# A nanobody against a Sorangium DUF7716 protein

An arginine stands between acidic residues on a helix of the target, a DUF7716 domain-containing protein from Sorangium. The binder facing it is a 117-residue nanobody, numbered sequentially rather than by an antibody scheme. However plausible they look, all structures and binding effects here are computed, not measured.

Target: MGTPLLKEVLQNWQKYEPDDDIYVPSGTIVTLDTPVTILPFDRHRPRRFEDLEYILSFEQVRDAIVGLEAQLRRETSAEERLAAVLHYARYDAFIDPQHVSVGRLRE

Starting nanobody: QVQLVESGGGLVQSGDSLRLSCTASGRLTGFARVGWYRQAPGKRRELVADIDFNGDIYYADSVKGRFTISRDNTKDTVYLQMNSLKPEDTAVYYCNALDARTAQKYWGKGTQVTVSS

Predicted complex (target, then binder):
Amino acid sequence: MGTPLLKEVLQNWQKYEPDDDIYVPSGTIVTLDTPVTILPFDRHRPRRFEDLEYILSFEQVRDAIVGLEAQLRRETSAEERLAAVLHYARYDAFIDPQHVSVGRLRE
Amino acid sequence: QVQLVESGGGLVQSGDSLRLSCTASGRLTGFARVGWYRQAPGKRRELVADIDFNGDIYYADSVKGRFTISRDNTKDTVYLQMNSLKPEDTAVYYCNALDARTAQKYWGKGTQVTVSS
């Protein structure tokens, strides 16, 4: 299970097991270019260990993406999926589709 | 509020089949996904199978080829056909749905499946 980039994981989310957990390097800003560590669930593994920090399970990833796509009635991009999963990880709620559709073309 | 009611559990012998049903008090088409979890004593609850709003189906590796999930939107009912049952399939099986608008998760009360060897 290497250290794929988050973009690859979100583009291929369906092939991962729902019980697997996603870790990122501690203290990092999570982006599509963040390398991630995917591990099977382990009730004894701490949330932070070996400079890694848990962000969410694939069950949560599936819910965030499927929930967004059900509202939009279309497939979503990796950028939209990132916004959705990070929002879901923080708030346990679906991201507002308005924020996903509008927000990030410019800056 | 949506209610989910399971039925079809029971005590069977290894190799037998059972069919579980889950009927929703609301429309299945209002869910982002609906499906089945199970929990054996001393273990965490695990996803067994679900169907999303687009009709895409997930099965846990432990049940692939033996279990089949399906739905009937006219009856607002989801089914889990369980063939070639093994003692390790013994668990309480829960119907679960994710509301597409609110992210509310609904759980049934569960139905016991016991497979004796």
């Amino acid at each position: 299970m290497g250290t794929p980039l988050l973009k690859e994981v979100l583009q291929n989310w369906q092939k991962y097991e729902p019980d697997d957990d996603i870790y990122v390097p501690s203290g990092t800003i999570v982006t599509l270019d963040t390398p991630v560590t995917i591990l099977p669930f382990d009730r004894h593994r701490p949330r932070r260990f070996e400079d890694l920090e848990y962000i969410l399970s694939f069950e949560q990833v599936r819910d965030a993406i499927v929930g967004l796509e059900a509202q939009l009635r279309r497939e979503t991009s990796a950028e939209e999926r990132l916004a959705a999963v990070l929002h879901y990880a923080r708030y346990d709620a679906f991201i507002d589709p308005q924020h996903v559709s509008v927000g990030r073309l410019r800056e | 509020q949506v209610q989910l009611v399971e039925s079809g559990g029971g005590l069977v012998q290894s190799g037998d089949s059972l069919r579980l049903s889950c009927t929703a008090s609301g429309r299945l088409t209002g869910f982002a996904r609906v499906g089945w979890y199970r929990q054996a004593p001393g273990k965490r609850r695990e996803l067994v199978a679900d169907i999303d709003f687009n009709g895409d189906i997930y099965y846990a590796d432990s049940v692939k080829g033996r279990f089949t999930i399906s739905r009937d939107n006219t009856k607002d009912t989801v089914y889990l056909q369980m063939n070639s049952l093994k003692p390790e399939d013994t668990a309480v099986y829960y119907c679960n749905a994710l509301d597409a608008r609110t992210a509310q998760k609904y759980w049934g009360k569960g139905t016991q499946v016991t497979v004796s060897s």

That arginine, the target's R62, initially forms a salt bridge with the binder's D50. Each trial mutates the working design, the best so far, and is compared with it.

## D56N

The binder's D56, in CDR2, only grazes the target's Q14. With D56N, is predicted binding tightened or loosened?

Tightened, by the look of it, and D56N enters the working design. N56 also just grazes Q14, so contacts do not explain the gain. Shedding a negative charge near a largely acidic site may help.

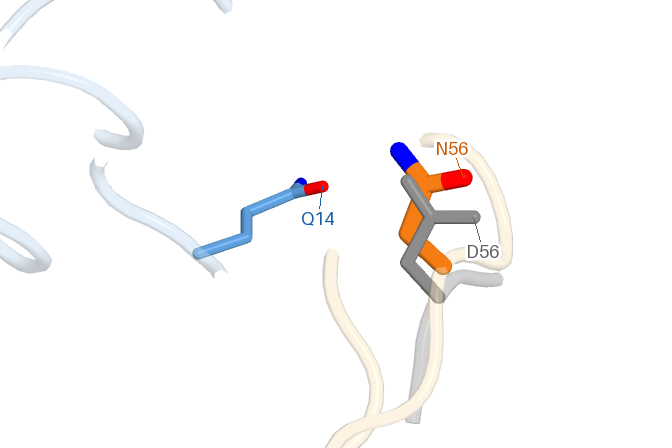
D56N beside Q14, with the old side chain gray, the new one orange and target residues blue. The close-ups each come from a single predicted structure, whose polar contacts are dashed; some don't hold up in repeat predictions, and the text doesn't count them.

## R33Y + D52R + F53W

In CDR1, R33 forms a salt bridge with the target's D63. In CDR2, D52 brushes the target's V66, while F53 rests on V66, E69 and A70. If all three mutations were made, would binding suffer?

No, it is predicted to improve, and all three are kept. Y33 packs against R62 and V66 and hydrogen-bonds to D63. R52 lies on V66 and hydrogen-bonds to Q14, despite approaching the like-charged R62. W53 covers E69, A70, R73 and R74. Broader packing is a plausible reason, though this trial cannot divide the credit.

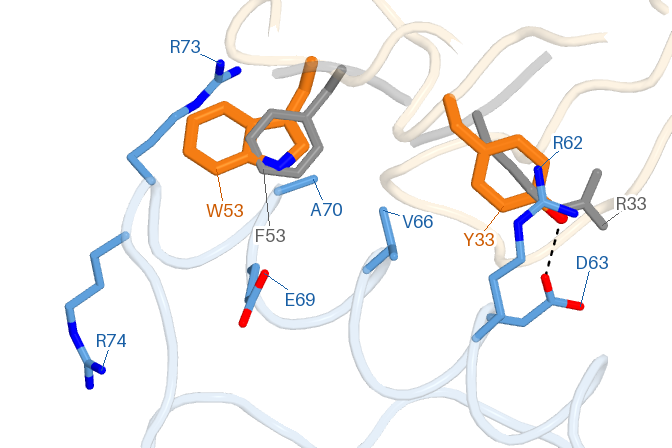
F53W and R33Y with target residues R62, D63, V66, E69, A70, R73 and R74.

## Y58T

The binder's Y58, in CDR2, now makes only glancing contact with the target's Q14. Is the nanobody a worse binder after Y58T?

Yes, it is predicted to bind worse, so Y58 stays. T58 still skims Q14, but the binder's R52 loses its hydrogen bond to that residue. The ring may help position its CDR2 neighbors.

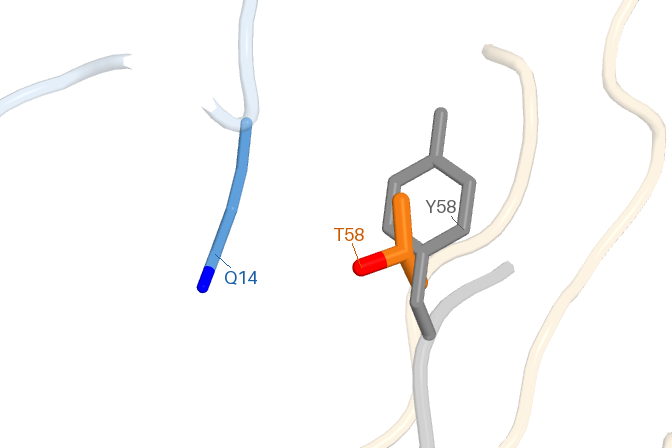
Y58T near the target's Q14.

## Y33P + R52G + Y58H + N96H

Y33 and R52 engage the target's central helix around R62 and V66. Y58 grazes Q14, and N96, in CDR3, grazes R62. How do these mutations together change binding?

They erode predicted binding severely and are dropped. No reliable pose emerges, so new contacts are unknown. Proline and glycine remove large side chains and can alter loop shape, but no single mutation can be blamed.

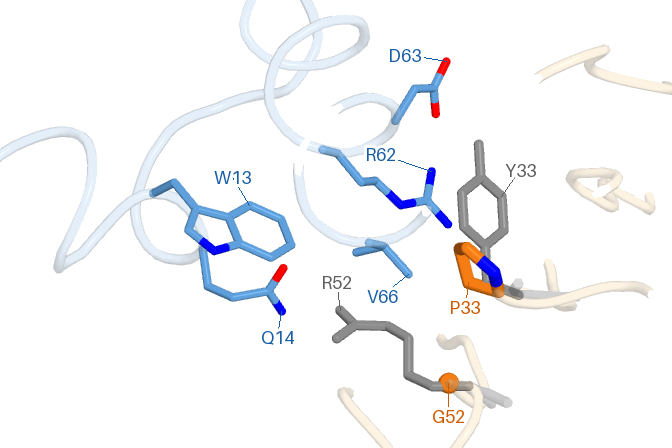
Y33P and R52G, laid onto the earlier design's pose, with target residues W13, Q14, R62, D63 and V66.

## K105M

The binder's K105, in CDR3, forms salt bridges with the target's E59 and D63. Could K105M weaken the interaction?

Yes, it is predicted to, and K105 stays. M105 hardly reaches D63, and the salt bridges vanish. Methionine has a similar length but no charge, which suggests that this acidic patch wants a positive partner.

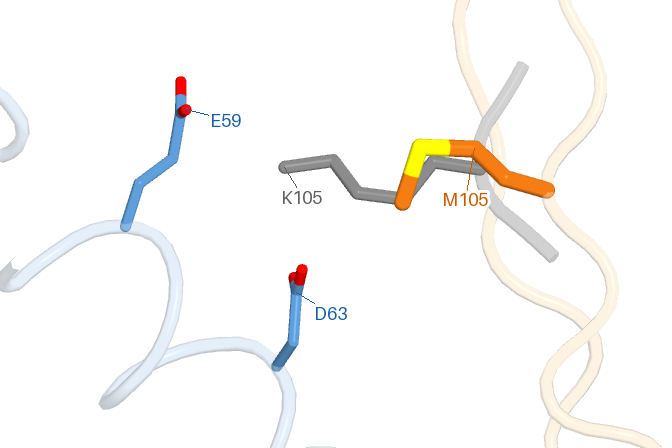
K105M opposite the target's E59 and D63.

## D50W

D50, in CDR2, pairs with the target's R62. Should you worry that D50W might harm binding?

Yes, binding is predicted to worsen, so D50 remains. W50 packs against the target's W13 but gives up the salt bridge, and the binder's L47 loses contact with R62. Aromatic packing apparently cannot make up for leaving the arginine without its counter-charge.

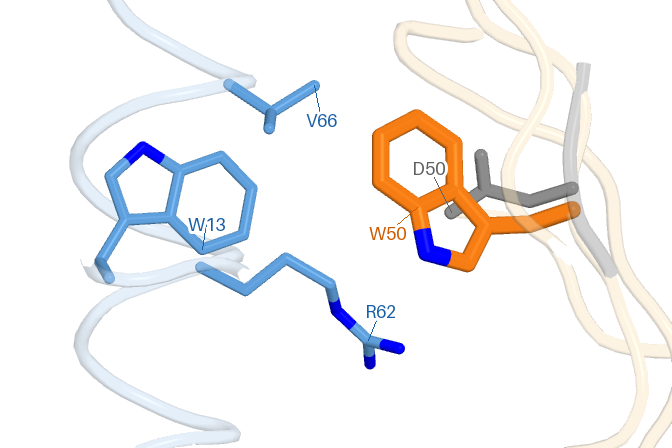
D50W with target residues W13, R62 and V66.

## L28I + V34I + R101N + T102A

L28 and V34 in CDR1 and T102 in CDR3 have no lasting target contact, while R101 skims the target's Q71 and F94. With these mutations, is predicted binding tightened or loosened?

Tightened, it appears, and all four join the working design. N101 only brushes Q71, and the others still make no stable contact. Elsewhere in CDR3, N96 gains a hydrogen bond to R62, A100 settles on Q71, and K105 packs against E59. The mutations may seat the loop better, though none is tested alone.

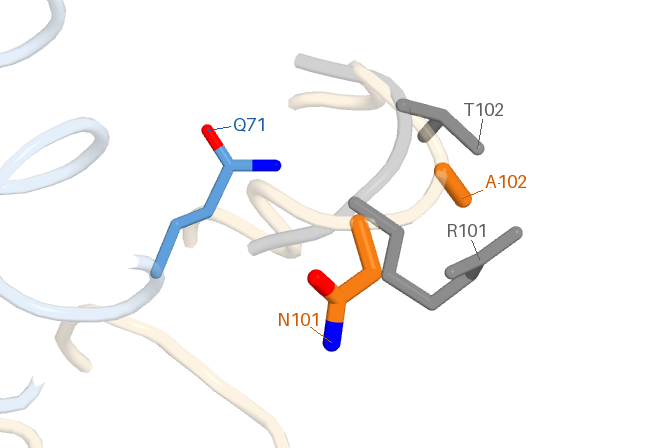
R101N and T102A near the target's Q71.

## R52T

The binder's R52 rests on the target's V66, close to the positive R62. If R52T were made, would binding suffer?

Yes, predicted binding falls sharply, and R52 stays. T52 still touches V66 and removes the charge conflict, but the framework's R45 loses its salt bridges to the target's D19 and E59. A short side chain here may let the whole nanobody shift.

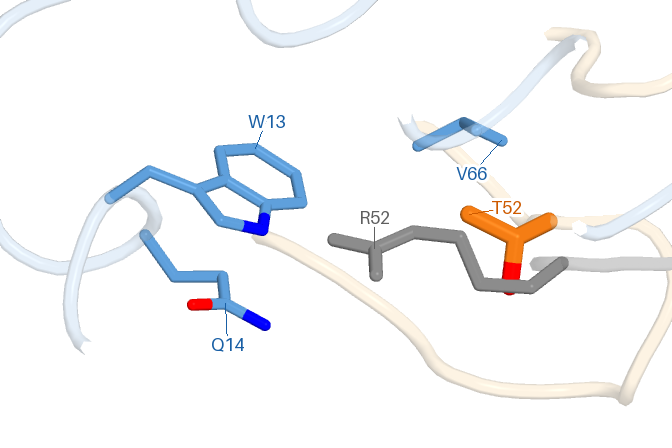
R52T with target residues W13, Q14 and V66.

## Y33T + W53I + Y58F + K105Y

Y33 covers the target's R62, D63 and V66, and W53 spans E69, A70, R73 and R74. Y58 grazes Q14, while K105 bridges E59 and D63. Is the nanobody a worse binder after these mutations?

Yes, far worse in the prediction, and the set is discarded. The variant has no dependable pose. Losing aromatic packing and the lysine's charge at once is a likely cause, but their shares cannot be separated.

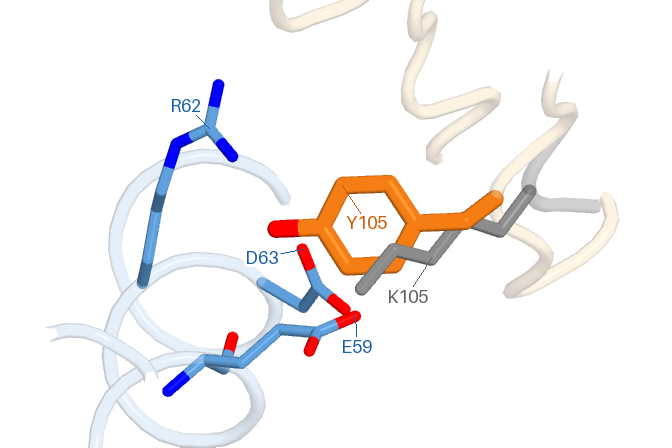
K105Y, laid onto the earlier design's pose, with target residues E59, R62 and D63.

## N56R

The binder's N56 now lies just within reach of E75, in a target loop. How does N56R change binding?

It leaves predicted binding about as is, so N56 is retained. R56 does form a salt bridge with E75. At the interface's edge, such a pair may gain little over each charge's interaction with water.

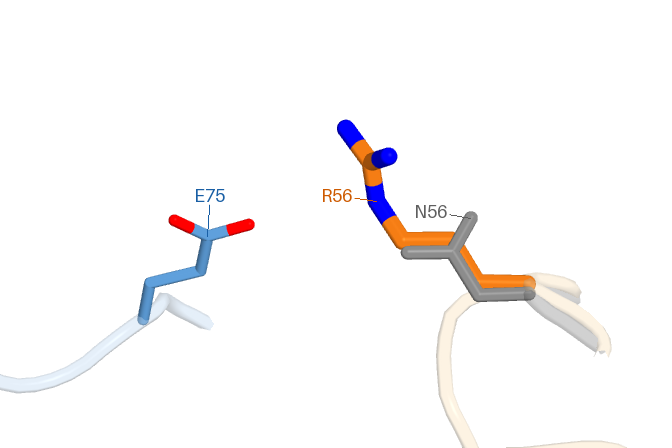
N56R beside the target's E75.

## Y33Q + Y58F + K105R

Y33 packs on the target's central helix and hydrogen-bonds to D63, Y58 brushes Q14, and K105 pairs with E59 and D63. Could this combination weaken the interaction?

Yes, it is predicted to weaken it greatly, and it is set aside. R105 preserves the salt bridges and F58 stays marginal, but Q33 scarcely touches D63 and V66. The binder's Y37 also loses its hydrogen bond to R62. The missing ring at 33 is a reasonable suspect, though it is not isolated here.

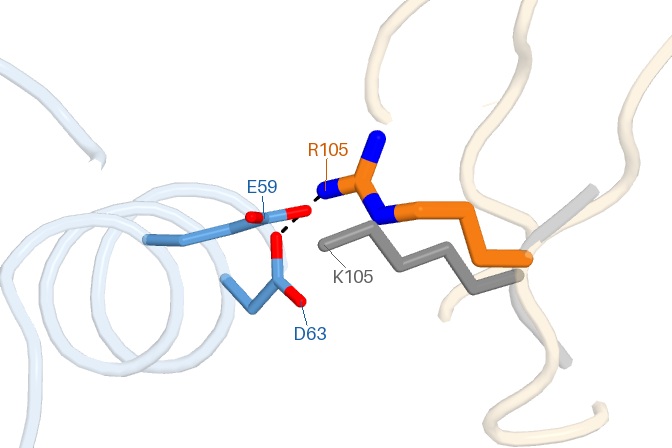
K105R opposite the target's E59 and D63.

## Y33R

Y33 lies across the target's R62, D63 and V66, and Y33R alone restores the starting residue. Is there reason to fear for binding?

Yes, it is predicted to worsen greatly, so Y33 stays. R33 regains its salt bridge with D63 but lacks the ring's packing on R62 and V66. Covering this helix while hydrogen-bonding to D63 seems worth more than a charge pair, consistent with the setbacks in the combinations that replace Y33.

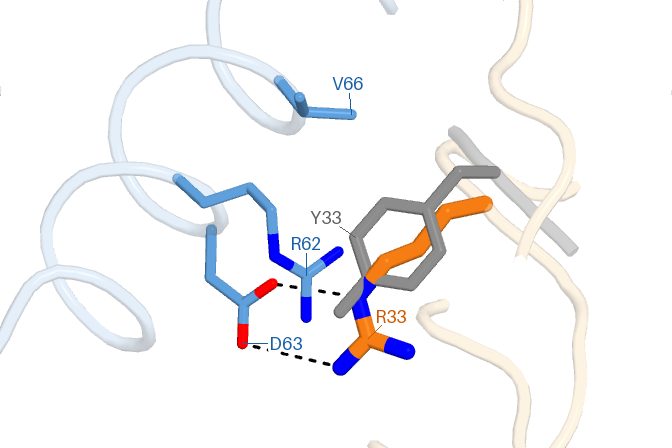
Y33R with target residues R62, D63 and V66.

## L98V

L98, in CDR3, packs against the target's D63 and F94. With L98V, is predicted binding tightened or loosened?

Loosened, and by a lot, so L98 is kept. V98 touches F94 but no longer D63, and the binder's N96 loses its hydrogen bond to R62. Valine, one carbon shorter, probably cannot fill the space between the helix and F94.

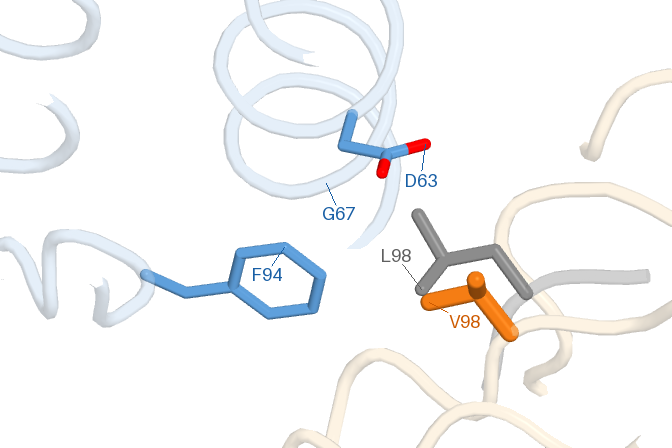
L98V with target residues D63, G67 and F94.

## R52L

R52 packs on the target's V66, with R62 nearby. If R52L were made, would binding suffer?

Yes, predicted binding declines, though less than with threonine, and R52 remains. L52 keeps the V66 contact, but the binder's R45 stops packing on D19 and its A100 leaves Q71. Size may matter here, and hydrophobic bulk alone seems unable to replace a long, polar-tipped side chain.

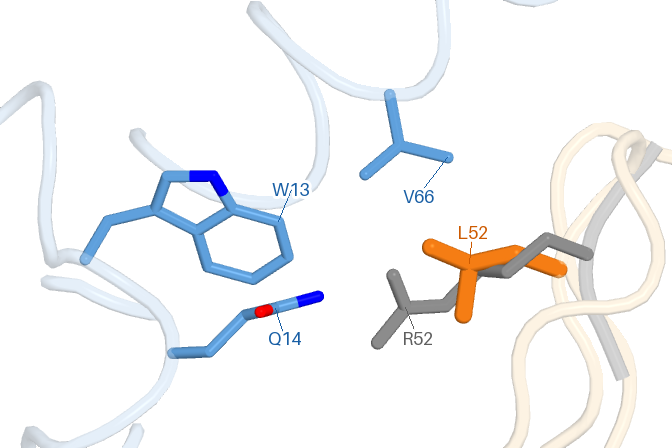
R52L with target residues W13, Q14 and V66.

## A100L

The binder's A100, in CDR3, sits against the target's G67 and Q71. Is the nanobody a worse binder after A100L?

Yes, it is expected to bind worse, so A100 stays. L100 touches A70 and Q71 instead, and the binder's K105 loses its packing on E59. Glycine lets a small residue come close to the helix, and leucine may push the loop away.

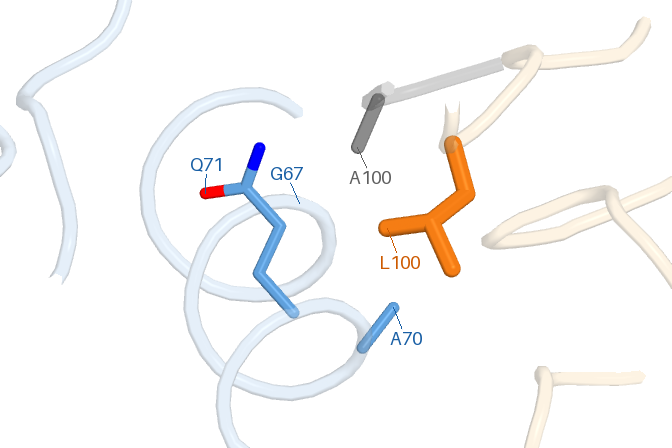
A100L with target residues G67, A70 and Q71.

## G30N + R52H + N101R + A102L

The binder's G30 and A102 have no persistent target contact, R52 lies on the target's V66, and N101 skims Q71. How does this set change binding?

It leaves predicted binding roughly unchanged, and the working design stands. H52 packs against W13 and V66, R101 grazes Q71, and N30 and L102 make no lasting contact. Contact with F94 passes from the binder's A103 to A100. Histidine may suit position 52 as another sizable polar residue, although the accompanying mutations could mask a cost.

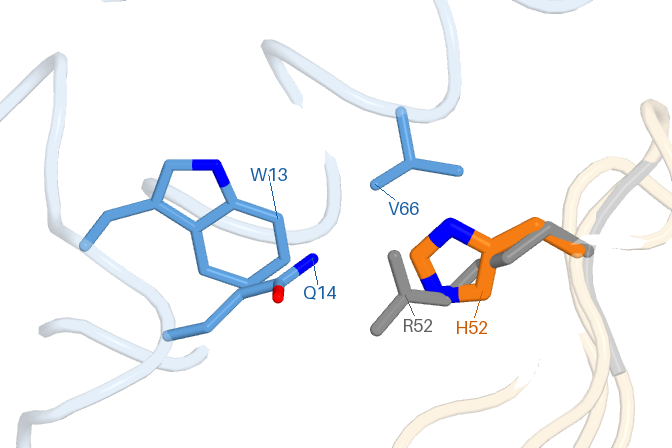
R52H with target residues W13, Q14 and V66.

## What the target asks of a binder

The best design carries L28I + R33Y + V34I + D52R + F53W + D56N + R101N + T102A. It is predicted to bind far better than the starting nanobody, with a confidently modelled interface.

Final nanobody: QVQLVESGGGLVQSGDSLRLSCTASGRITGFAYIGWYRQAPGKRRELVADIRWNGNIYYADSVKGRFTISRDNTKDTVYLQMNSLKPEDTAVYYCNALDANAAQKYWGKGTQVTVSS

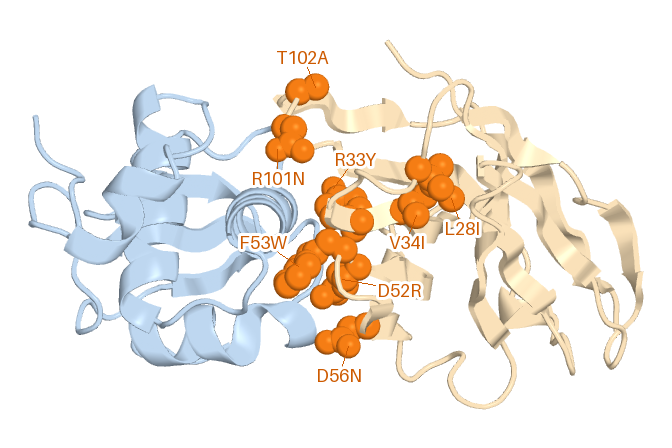
The whole final complex, with the target pale blue, the binder pale orange and side chains that differ from the start as orange spheres.

The predictions favor a binder that covers the target's central helix and matches its charges. They want an acid at binder position 50 for R62, which also hydrogen-bonds to the binder's Y37 and N96, and a positive residue at 105 for E59 and D63. The framework's R44 and R45 meet the target's D19, D20 and E59, though neither is tested by mutation.

For packing, the predictions favor tyrosine at 33 across R62, D63 and V66, leucine at 98 between D63 and F94, and a small residue at 100 against G67. Position 52 does best with a sizable polar side chain over V66, and tyrosine beats threonine at 58. W53 covers the end of the helix, although its own contribution is never isolated.

The predictions argue against trading the ring at 33 for a salt bridge, removing the charges at 50 or 105, shortening 98, enlarging 100, or putting threonine or leucine at 52. A new contact is not enough in itself, since a salt bridge to the target's E75 brings no clear predicted gain.